Editing a minibinder against cytochrome c551

The target is cytochrome c551 from Betaproteobacteria, one of a family of small electron-carrying proteins. The binding site combines a short helical region with neighbouring loops.

Target sequence: MIKYLLPLFLICTPLAFAEDGAKVAAKYNCLGCHAIDTKIVGPAYKEVAAKYRGQKDAEAMLMKEVRSGLPGGKWGKIPMPAQQIEEKDLKIIVRWVLSH

Starting minibinder, 93 residues: GVEEEIERRIQEAFDEALSKDFTNEERGQYLYVAFFEAAMKHKEDKSPEMVRILKKLARKYFGKMARKLGDEKVFKKMEDHALRLTDKIFLGQ

Backbone model:
């Protein structure tokens, strides 16, 4: 009768990442230029996730691009400025972006 | 003061958006980024006056761009984003 209590803790971990991702993105105001479903200035996060689905290096590449900034050309002509985001938080954000 | 500083930067972005080889959608986005940067620079000032300044300038400059270029829906969309951004950053909405 004990076998059904332990899995609930393990299942909460994916929800914690998803919720932490949205909250961490809000902390850095990422949603001022990005939305999940629609383009404001930068690509919708669904578009980013779809572009990189199945690419093993996508997380590392996106972390570098967000930190360095994008001068334009990849997603449109409007530059994305370099973002000063702590590496732990940046990893959470990028994983959350790619989860869409 | 602070309104003049913000407006100087917004006017500069307005002029730059017109001078570049952009579509009207890109011009609206370029101008919006200037509002985003102004909001971020002043985000710790939660006063009603900062909200009034940012909203006034958003309505003024997106309105000017629409009157100059047409494409009113394009610039109204970006104006609405700037107004919502201001509410979110300064009013927690």
């Amino acid at each position: 009768m004990i076998k059904y209590l332990l899995p609930l803790f393990l299942i909460c971990t994916p929800l914690a990442f998803a919720e932490d991702g949205a909250k961490v993105a809000a902390k850095y105001n990422c949603l001022g230029c990005h939305a999940i479903d629609t383009k404001i200035v930068g690509p919708a996060y669904k578009e980013v996730a779809a572009k990189y689905r199945g690419q093993k290096d996508a997380e590392a590449m996106l972390m570098k691009e967000v930190r360095s900034g994008l001068p334009g050309g990849k997603w449109g002509k409007i530059p994305m400025p370099a973002q000063q985001i702590e590496e732990k938080d940046l990893k959470i954000i990028v994983r959350w972006v790619l989860s869409h | 003061g602070v309104e003049e500083e913000i407006e100087r930067r917004i006017q500069e972005a307005f002029d730059e958006a017109l001078s570049k080889d952009f579509t009207n959608e890109e011009r609206g986005q370029y101008l919006y980024v200037a509002f985003f940067e102004a909001a971020m620079k002043h985000k710790e000032d939660k006063s009603p006056e900062m909200v009034r300044i940012l909203k006034k300038l958003a309505r003024k400059y997106f309105g000017k761009m629409a009157r100059k270029l047409g494409d009113e829906k394009v610039f109204k969309k970006m104006e609405d984003h700037a107004l919502r951004l201001t509410d979110k950053i300064f009013l927690g909405q």

On the target, the site takes in N29, the helical residues G32 and C33, a loop bearing I40 and V41, and another stretch of loop from K77 to Q83. Every structure and binding effect described here is computed, and none has been measured. Each round edits the current lead, the best design so far, and its edits are kept only if the result scores better. Below, residues belong to the binder unless marked as the target's.

Round 1. What does E26L do? On helix 2, E26 lies against target K77 and forms a salt bridge with it.

Prediction: The modelled interface deteriorates. Leucine touches target K77 and I78, but the salt bridge is gone, as is the backbone hydrogen bond from D21 to target K77. Hydrophobic contact seems a poor trade for these polar interactions.

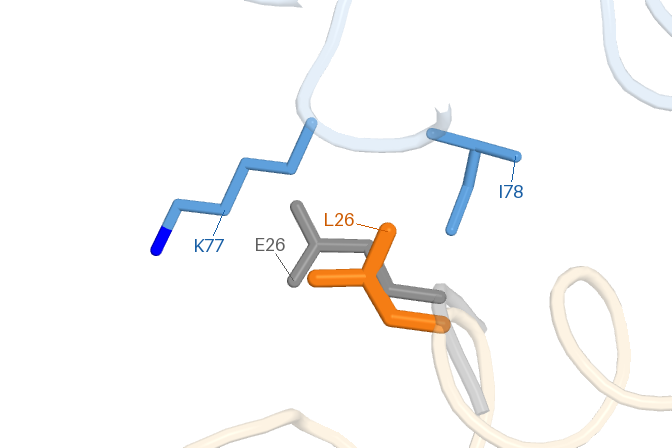
E26L beside target K77 and I78, with the old side chain in gray, the new one in orange and target residues in blue. Each close-up shows one of several predicted models, with close polar atoms joined by dashes; a bond that most other predictions lack is treated as absent in the text.

Round 2. How do F36K, M78V and H81F fare together? F36, on helix 2, covers target N29, G32 and C33. On helix 4, M78 grazes target I40 and V41, and H81 rests on target I40.

Prediction: They are predicted to destabilize the complex severely. The binder cannot be placed reliably. A charge replacing the ring at position 36 may be costly, but the three effects cannot be separated.

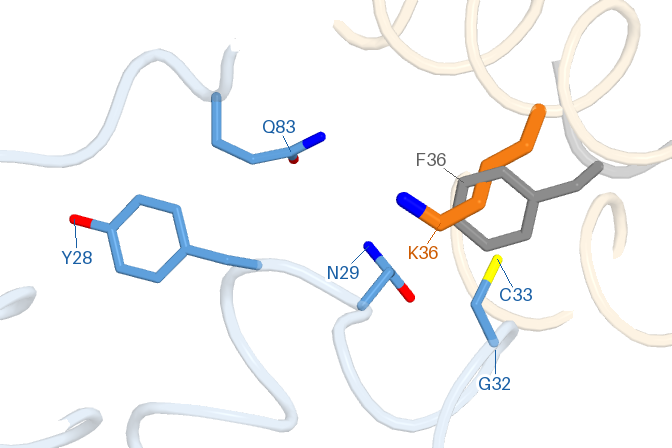
F36K with target Y28, N29, G32, C33 and Q83.

Round 3. What follows from E26Q, F36L and I89V? E26 pairs with target K77, F36 lies over target N29, G32 and C33, and I89, on helix 4, brushes target N29.

Prediction: The variant is inferior by the score. Q26 still meets target K77, but the salt bridge passes to D21. L36 only skims target G32 and C33, and V89 has no lasting contact. The smaller side chains probably leave this patch underfilled.

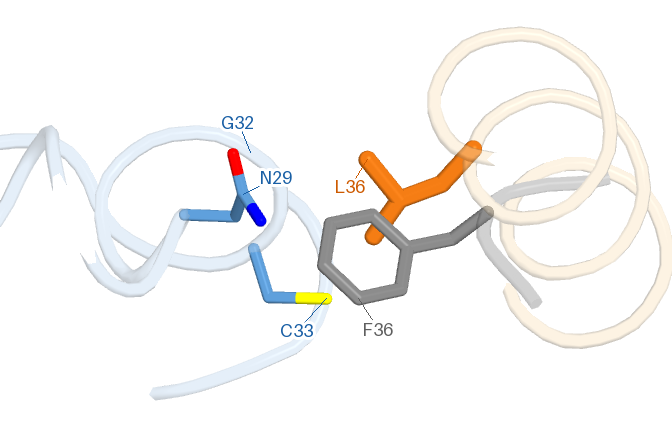
F36L with target N29, G32 and C33.

Round 4. Does A39M make a difference? A39 sits on helix 2 with no consistent target contact.

Prediction: The score is essentially unchanged, and the edit is dropped. Methionine does not engage the target either, although L85 now settles against target G32.

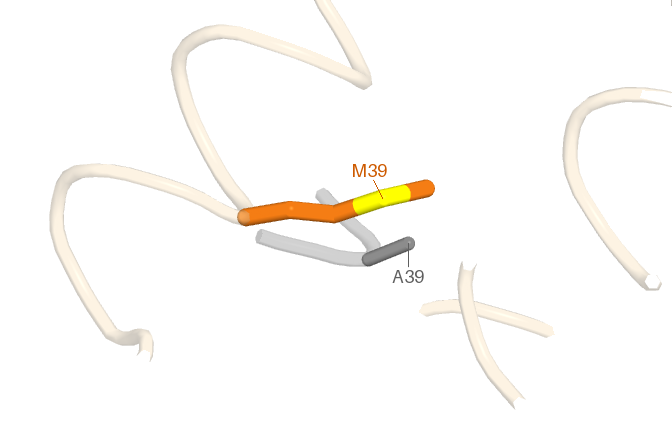
A39M, with no target residue near enough to show.

Round 5. What about E44D, at a loop position with no regular target partner?

Prediction: The modelled interface holds level, so the starting design remains the current lead. Aspartate keeps the charge and also stays off the target, which likely explains the indifference.

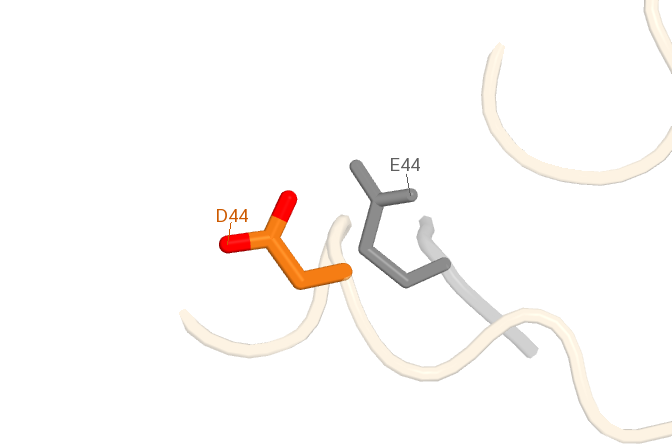
E44D, with no target residue in range.

Round 6. What happens with F36W and M78F? F36 contacts target N29, G32 and C33, while M78 only just reaches target I40 and V41.

Prediction: The pair is predicted to stabilize the complex, and both edits enter the current lead. W36 lies against target N29 and C33 and hydrogen-bonds to the backbone of that asparagine. F78 merely grazes target I40. Tryptophan's broad ring and NH donor offer a plausible explanation, though neither edit is tested alone here.

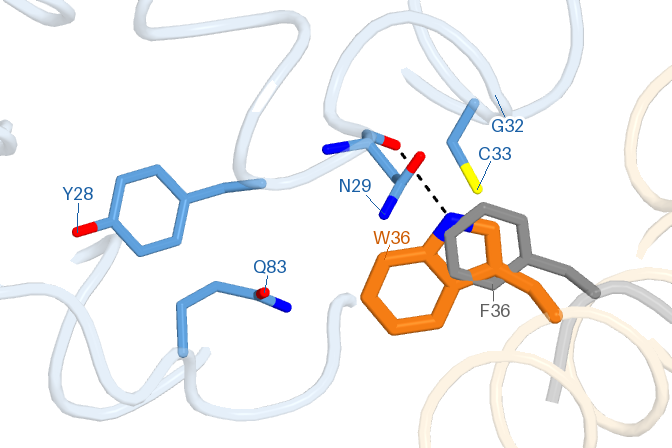
F36W with target Y28, N29, G32, C33 and Q83.

Round 7. What is the effect of F75A? F75, on helix 4, has no persistent contact with the target.

Prediction: This design is superior by the score and becomes the current lead. Alanine has no regular partner either, so the contacts do not explain the gain.

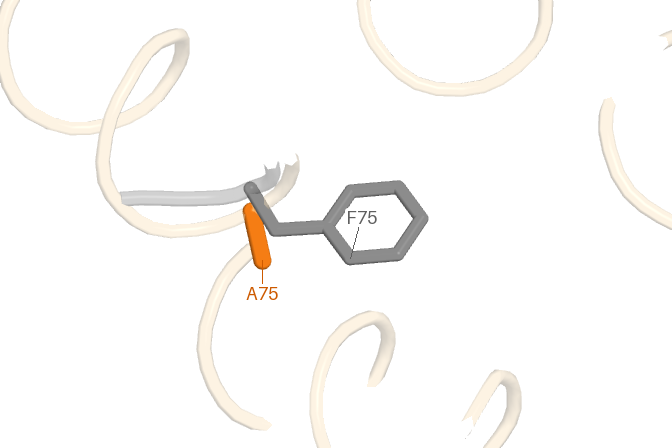
F75A, with no target residue close enough to draw.

Round 8. How does the current lead respond to Y30R, K43E and L85A? Y30, on helix 2, leans on target I78. Loop residue K43 has no stable contact, and L85, on helix 4, brushes target G32.

Prediction: The edits are predicted to impair binding greatly. No trustworthy bound arrangement emerges. Arginine may be a poor neighbour for the hydrophobic target I78, but the other edits could share the blame.

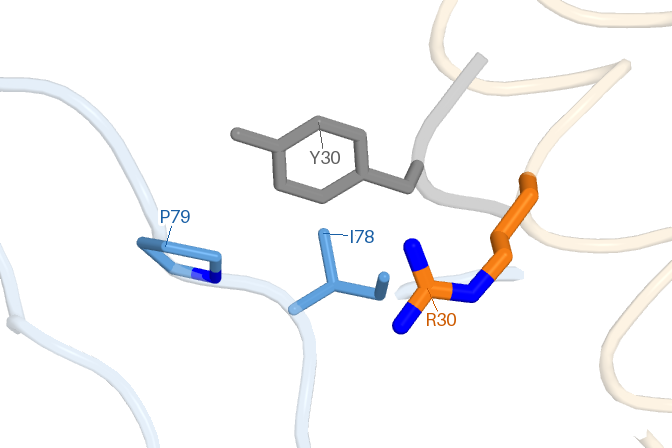
Y30R with target I78 and P79.

Round 9. What does W36L do on its own? In the current lead, W36 covers target N29, G32 and C33 and hydrogen-bonds to the backbone of target N29.

Prediction: The modelled interface deteriorates sharply. Leucine reaches only target G32, and E37 loses its contact with target P81. This single edit shows that position 36 matters, probably because leucine supplies neither the broad surface nor the hydrogen bond.

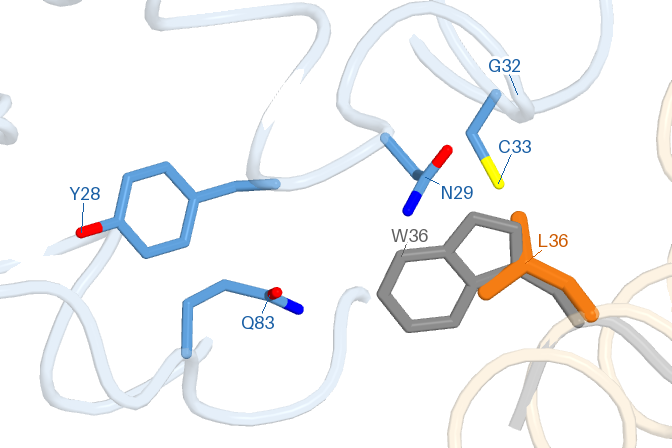
W36L with target Y28, N29, G32, C33 and Q83.

Round 10. What comes of Y32R, K43R and F78Y? Y32, on helix 2, touches target G32 and V41 and hydrogen-bonds to the glycine's backbone. K43 has no regular partner, and F78 skims target I40.

Prediction: By the score, the result is far inferior. R32 keeps the hydrogen bond but not the packing, R43 stays clear, and Y78 still skims target I40. Y30 gains target P79, while V33 loses target V41 and H81 loses target I40. The ring at position 32 may matter more than its hydrogen bond.

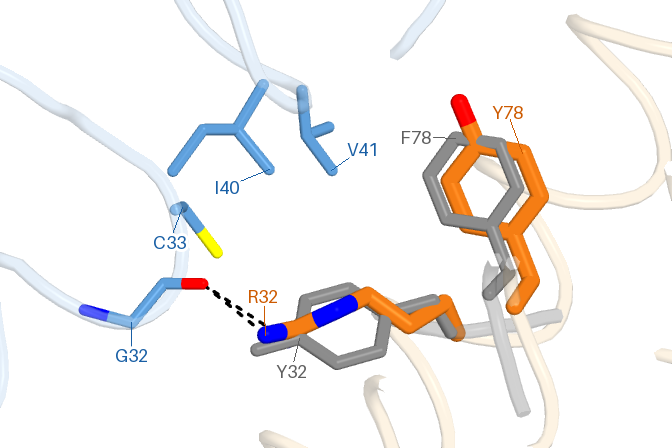
Y32R and F78Y with target G32, C33, I40 and V41.

Round 11. Does the charge reversal E12K matter? E12 lies on helix 1, without sustained target contact.

Prediction: Predicted binding is about the same, and the edit is not kept. K12 also stays off the target, so its charge presumably counts for little.

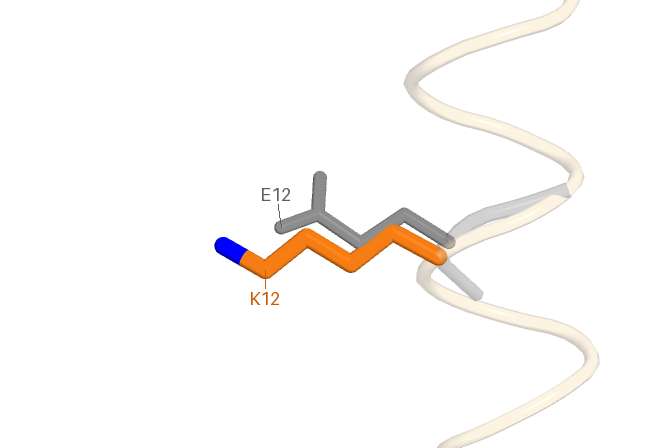
E12K, with no target residue nearby to show.

Round 12. How do Q29N and Y32H fare? On helix 2, Q29 hydrogen-bonds to the backbone of target I40 and touches target V41 and I78. Y32 bonds to the backbone of target G32 and lies against it and target V41.

Prediction: Together they are predicted to destabilize the complex greatly. The binder's position becomes too uncertain to read contacts. Both replacements are shorter and may fail to reach the target backbone.

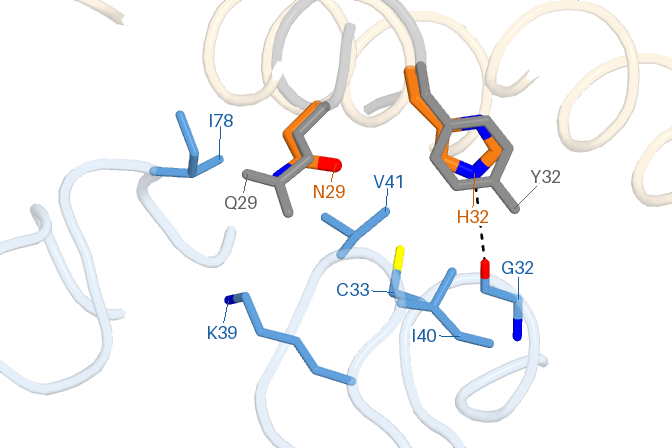
Q29N and Y32H with target G32, I40, V41 and I78.

Round 13. What do D21N, F22R and Y32M bring? In the loop before helix 2, D21 makes a backbone hydrogen bond to target K77, and F22 rests on target K77 and I78. Y32 engages target G32 and V41.

Prediction: The modelled interface deteriorates badly. N21 only grazes target K77, R22 disengages, and M32 retains just target V41, which V33 loses. H81 gains a hydrogen bond to the backbone of target G32. Removing two aromatic contacts likely outweighs that gain.

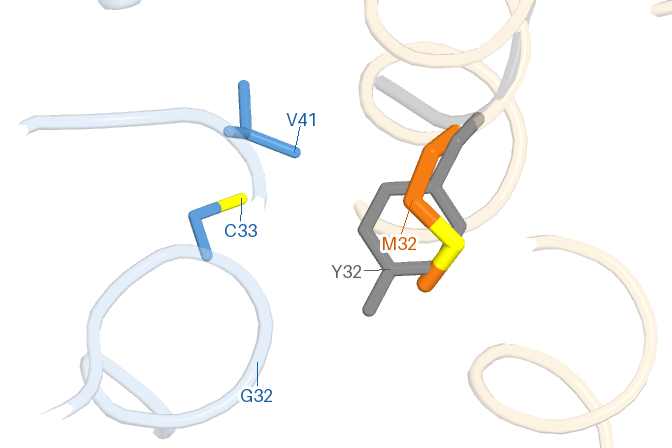
Y32M with target G32, C33 and V41.

Round 14. What happens with Y32F, H81R and D87N? Y32 touches target G32 and V41 and bonds to the glycine's backbone. H81 rests on target I40, and D87, also on helix 4, has no lasting contact.

Prediction: The set is predicted to improve binding, and all three edits join the current lead. F32 gives up the hydrogen bond and lies on target G32 and C33. R81 keeps target I40 and hydrogen-bonds to the backbone of target L31 and G32, while N87 stays clear. Y30 gains target P79, and V33 loses target V41. Arginine's long reach and multiple donors may let it take over the tyrosine's polar role, though no edit is isolated.

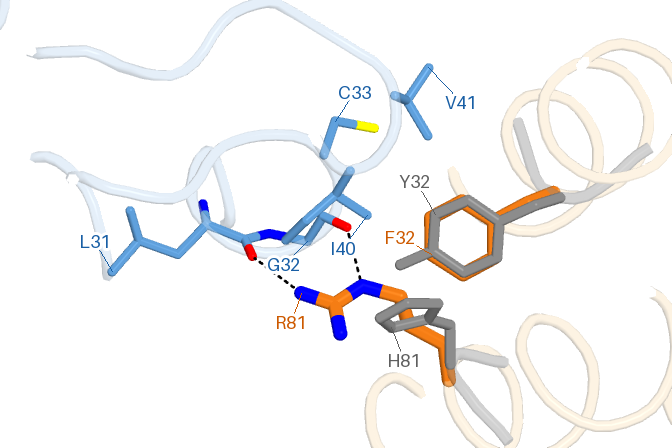
Y32F and H81R with target L31, G32, C33, I40 and V41.

Round 15. What about F78I and K88M, both on helix 4? F78 lightly touches target I40 and V41, as K88 does target A26 and N29.

Prediction: The design is far inferior by the score. Neither new residue holds a contact. F32 loses target G32, R81 loses its bond to target L31, and W36 trades target C33 for target P81. These peripheral positions may help seat the main contacts.

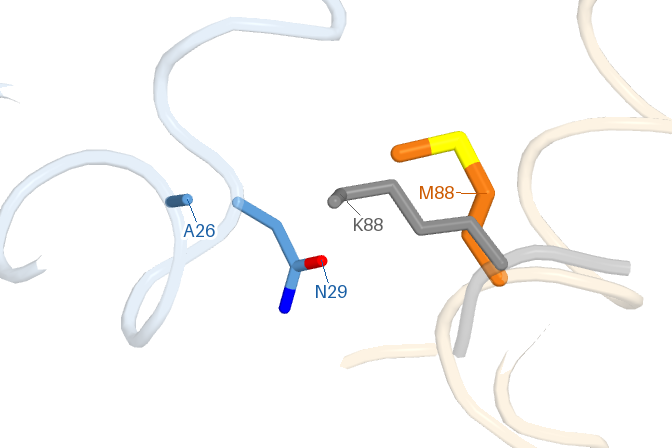
K88M with target A26 and N29.

Round 16. What results from Y30W, W36Q and R81Y? Y30 lies on target I78 and P79. W36 touches target N29, C33 and Q83, bonding to the asparagine's backbone. R81 bonds to target L31 and G32 and touches target I40.

Prediction: The combination is predicted to impair binding severely. W30 keeps the same partners, but Q36 only skims target N29, G32 and C33, and Y81 retains just target I40. F32 and V33 gain target V41, while V33 and E37 lose target P81. The missing ring at position 36 and the lost backbone bonds are likely causes.

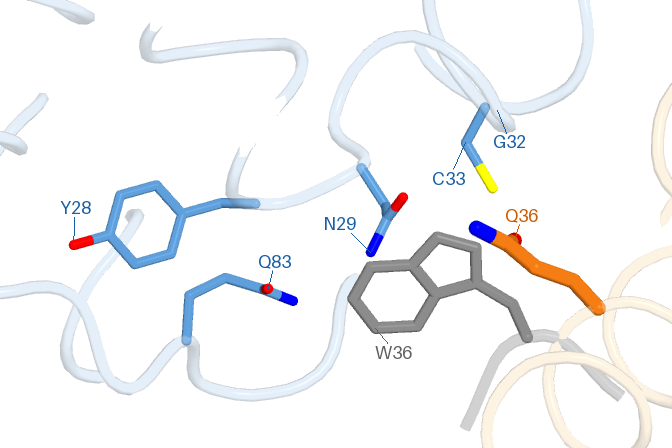
W36Q with target Y28, N29, G32, C33 and Q83.

Round 17. How do Q29W and I89Y turn out? Q29 bonds to the backbone of target I40 and touches target V41 and I78. I89 now sits against target N29.

Prediction: The modelled interface deteriorates steeply. W29 contacts target I40, V41 and I78 without the hydrogen bond, and Y89 only brushes target A26 and K27. D21 loses its bond to target K77, and F32 leaves target G32 and C33. The added bulk may push the binder out of register.

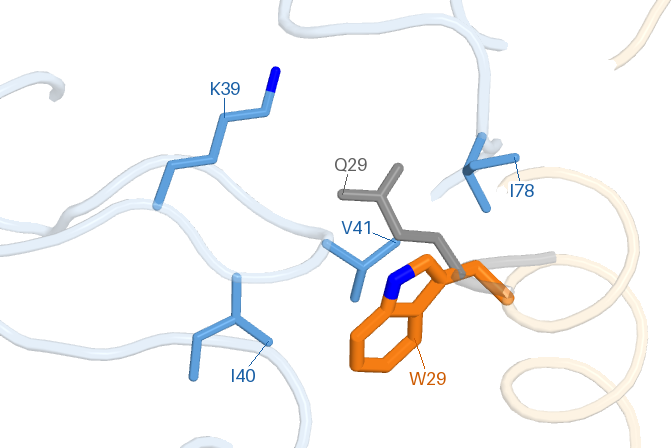
Q29W with target K39, I40, V41 and I78.

Round 18. What do E37I, F78M and R81Y do? E37, on helix 2, touches target P81, and F78 grazes target I40 and V41. R81 rests on target I40 and bonds to the backbone of target L31 and G32.

Prediction: They are predicted to destabilize the complex. I37 keeps target P81, M78 grazes target V41, and Y81 keeps target I40 without the hydrogen bonds. F32 gains target V41 and W36 gains target P81, but this extra packing apparently cannot replace the arginine's bonds.

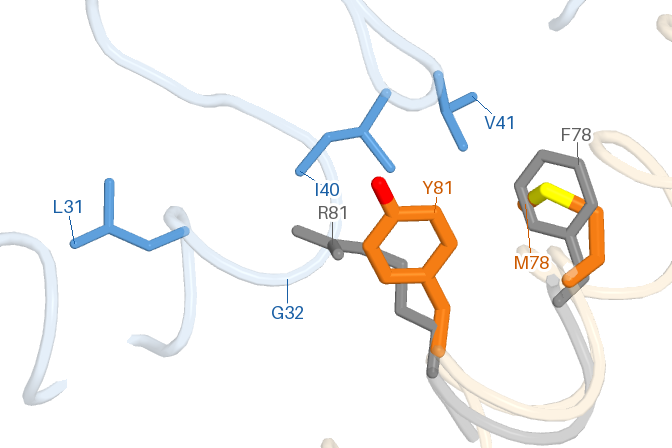
R81Y and F78M with target L31, G32, I40 and V41.

Round 19. What follows from Y30M and E37M? Y30 spans target I78 and P79, and E37 meets target P81.

Prediction: The variant is inferior by the score. M37 still meets target P81, but M30 holds only target I78, which F22 no longer touches. A flat ring at position 30 may cover this loop better than a flexible chain, although E37M could contribute.

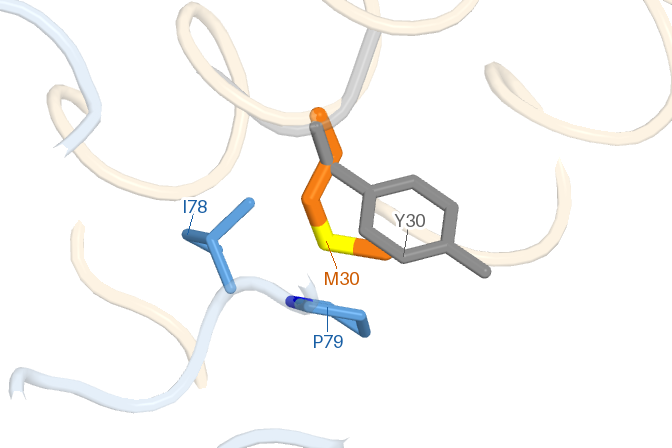
Y30M with target I78 and P79.

The best design is the one from round 14, carrying Y32F, F36W, F75A, M78F, H81R and D87N. It is far superior to the start by the score, and its interface is modelled with confidence.

Final sequence: GVEEEIERRIQEAFDEALSKDFTNEERGQYLFVAFWEAAMKHKEDKSPEMVRILKKLARKYFGKMARKLGDEKVAKKFEDRALRLTNKIFLGQ

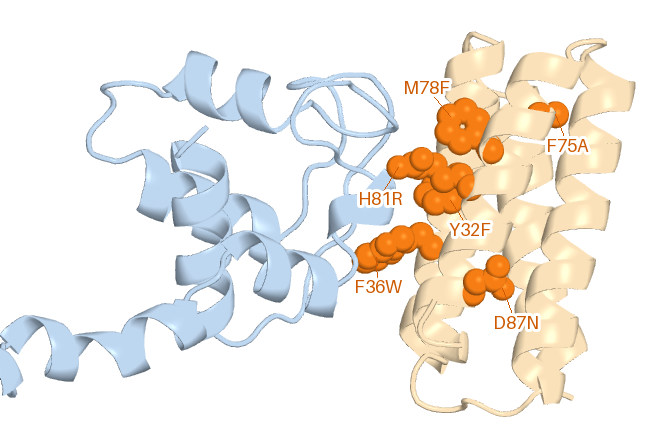
The final complex, with the target in pale blue, the binder in pale orange and side chains that differ from the start as orange spheres.

Against this target, the predictions favor an aromatic face on helix 2, supported by hydrogen bonds to the target's backbone. The clearest preference at the interface is tryptophan at position 36, covering target N29 and C33 and bonding to the backbone there. Evidence from combined edits also points to rings at position 32, over target G32 and C33, and at positions 22 and 30, beside target I78.

For polar contacts, the predictions favor glutamine at 29 for the backbone of target I40, glutamate at 26 for target K77, and arginine at 81, alongside F32, for the backbone of target L31 and G32. D21 adds a backbone hydrogen bond to target K77. V33 and E37 on target P81, and M40 and I89 on target N29, complete the interface. Away from these contacts, alanine is preferred to phenylalanine at 75, for no evident reason.

The changes to avoid, mostly judged from grouped edits, are smaller or charged replacements for the contacting rings, a neutral residue at 26, a shorter or much bulkier one at 29, and tyrosine in place of R81. Even lightly touching positions such as 78 and 88 call for care, since editing them together is predicted to disturb the central contacts.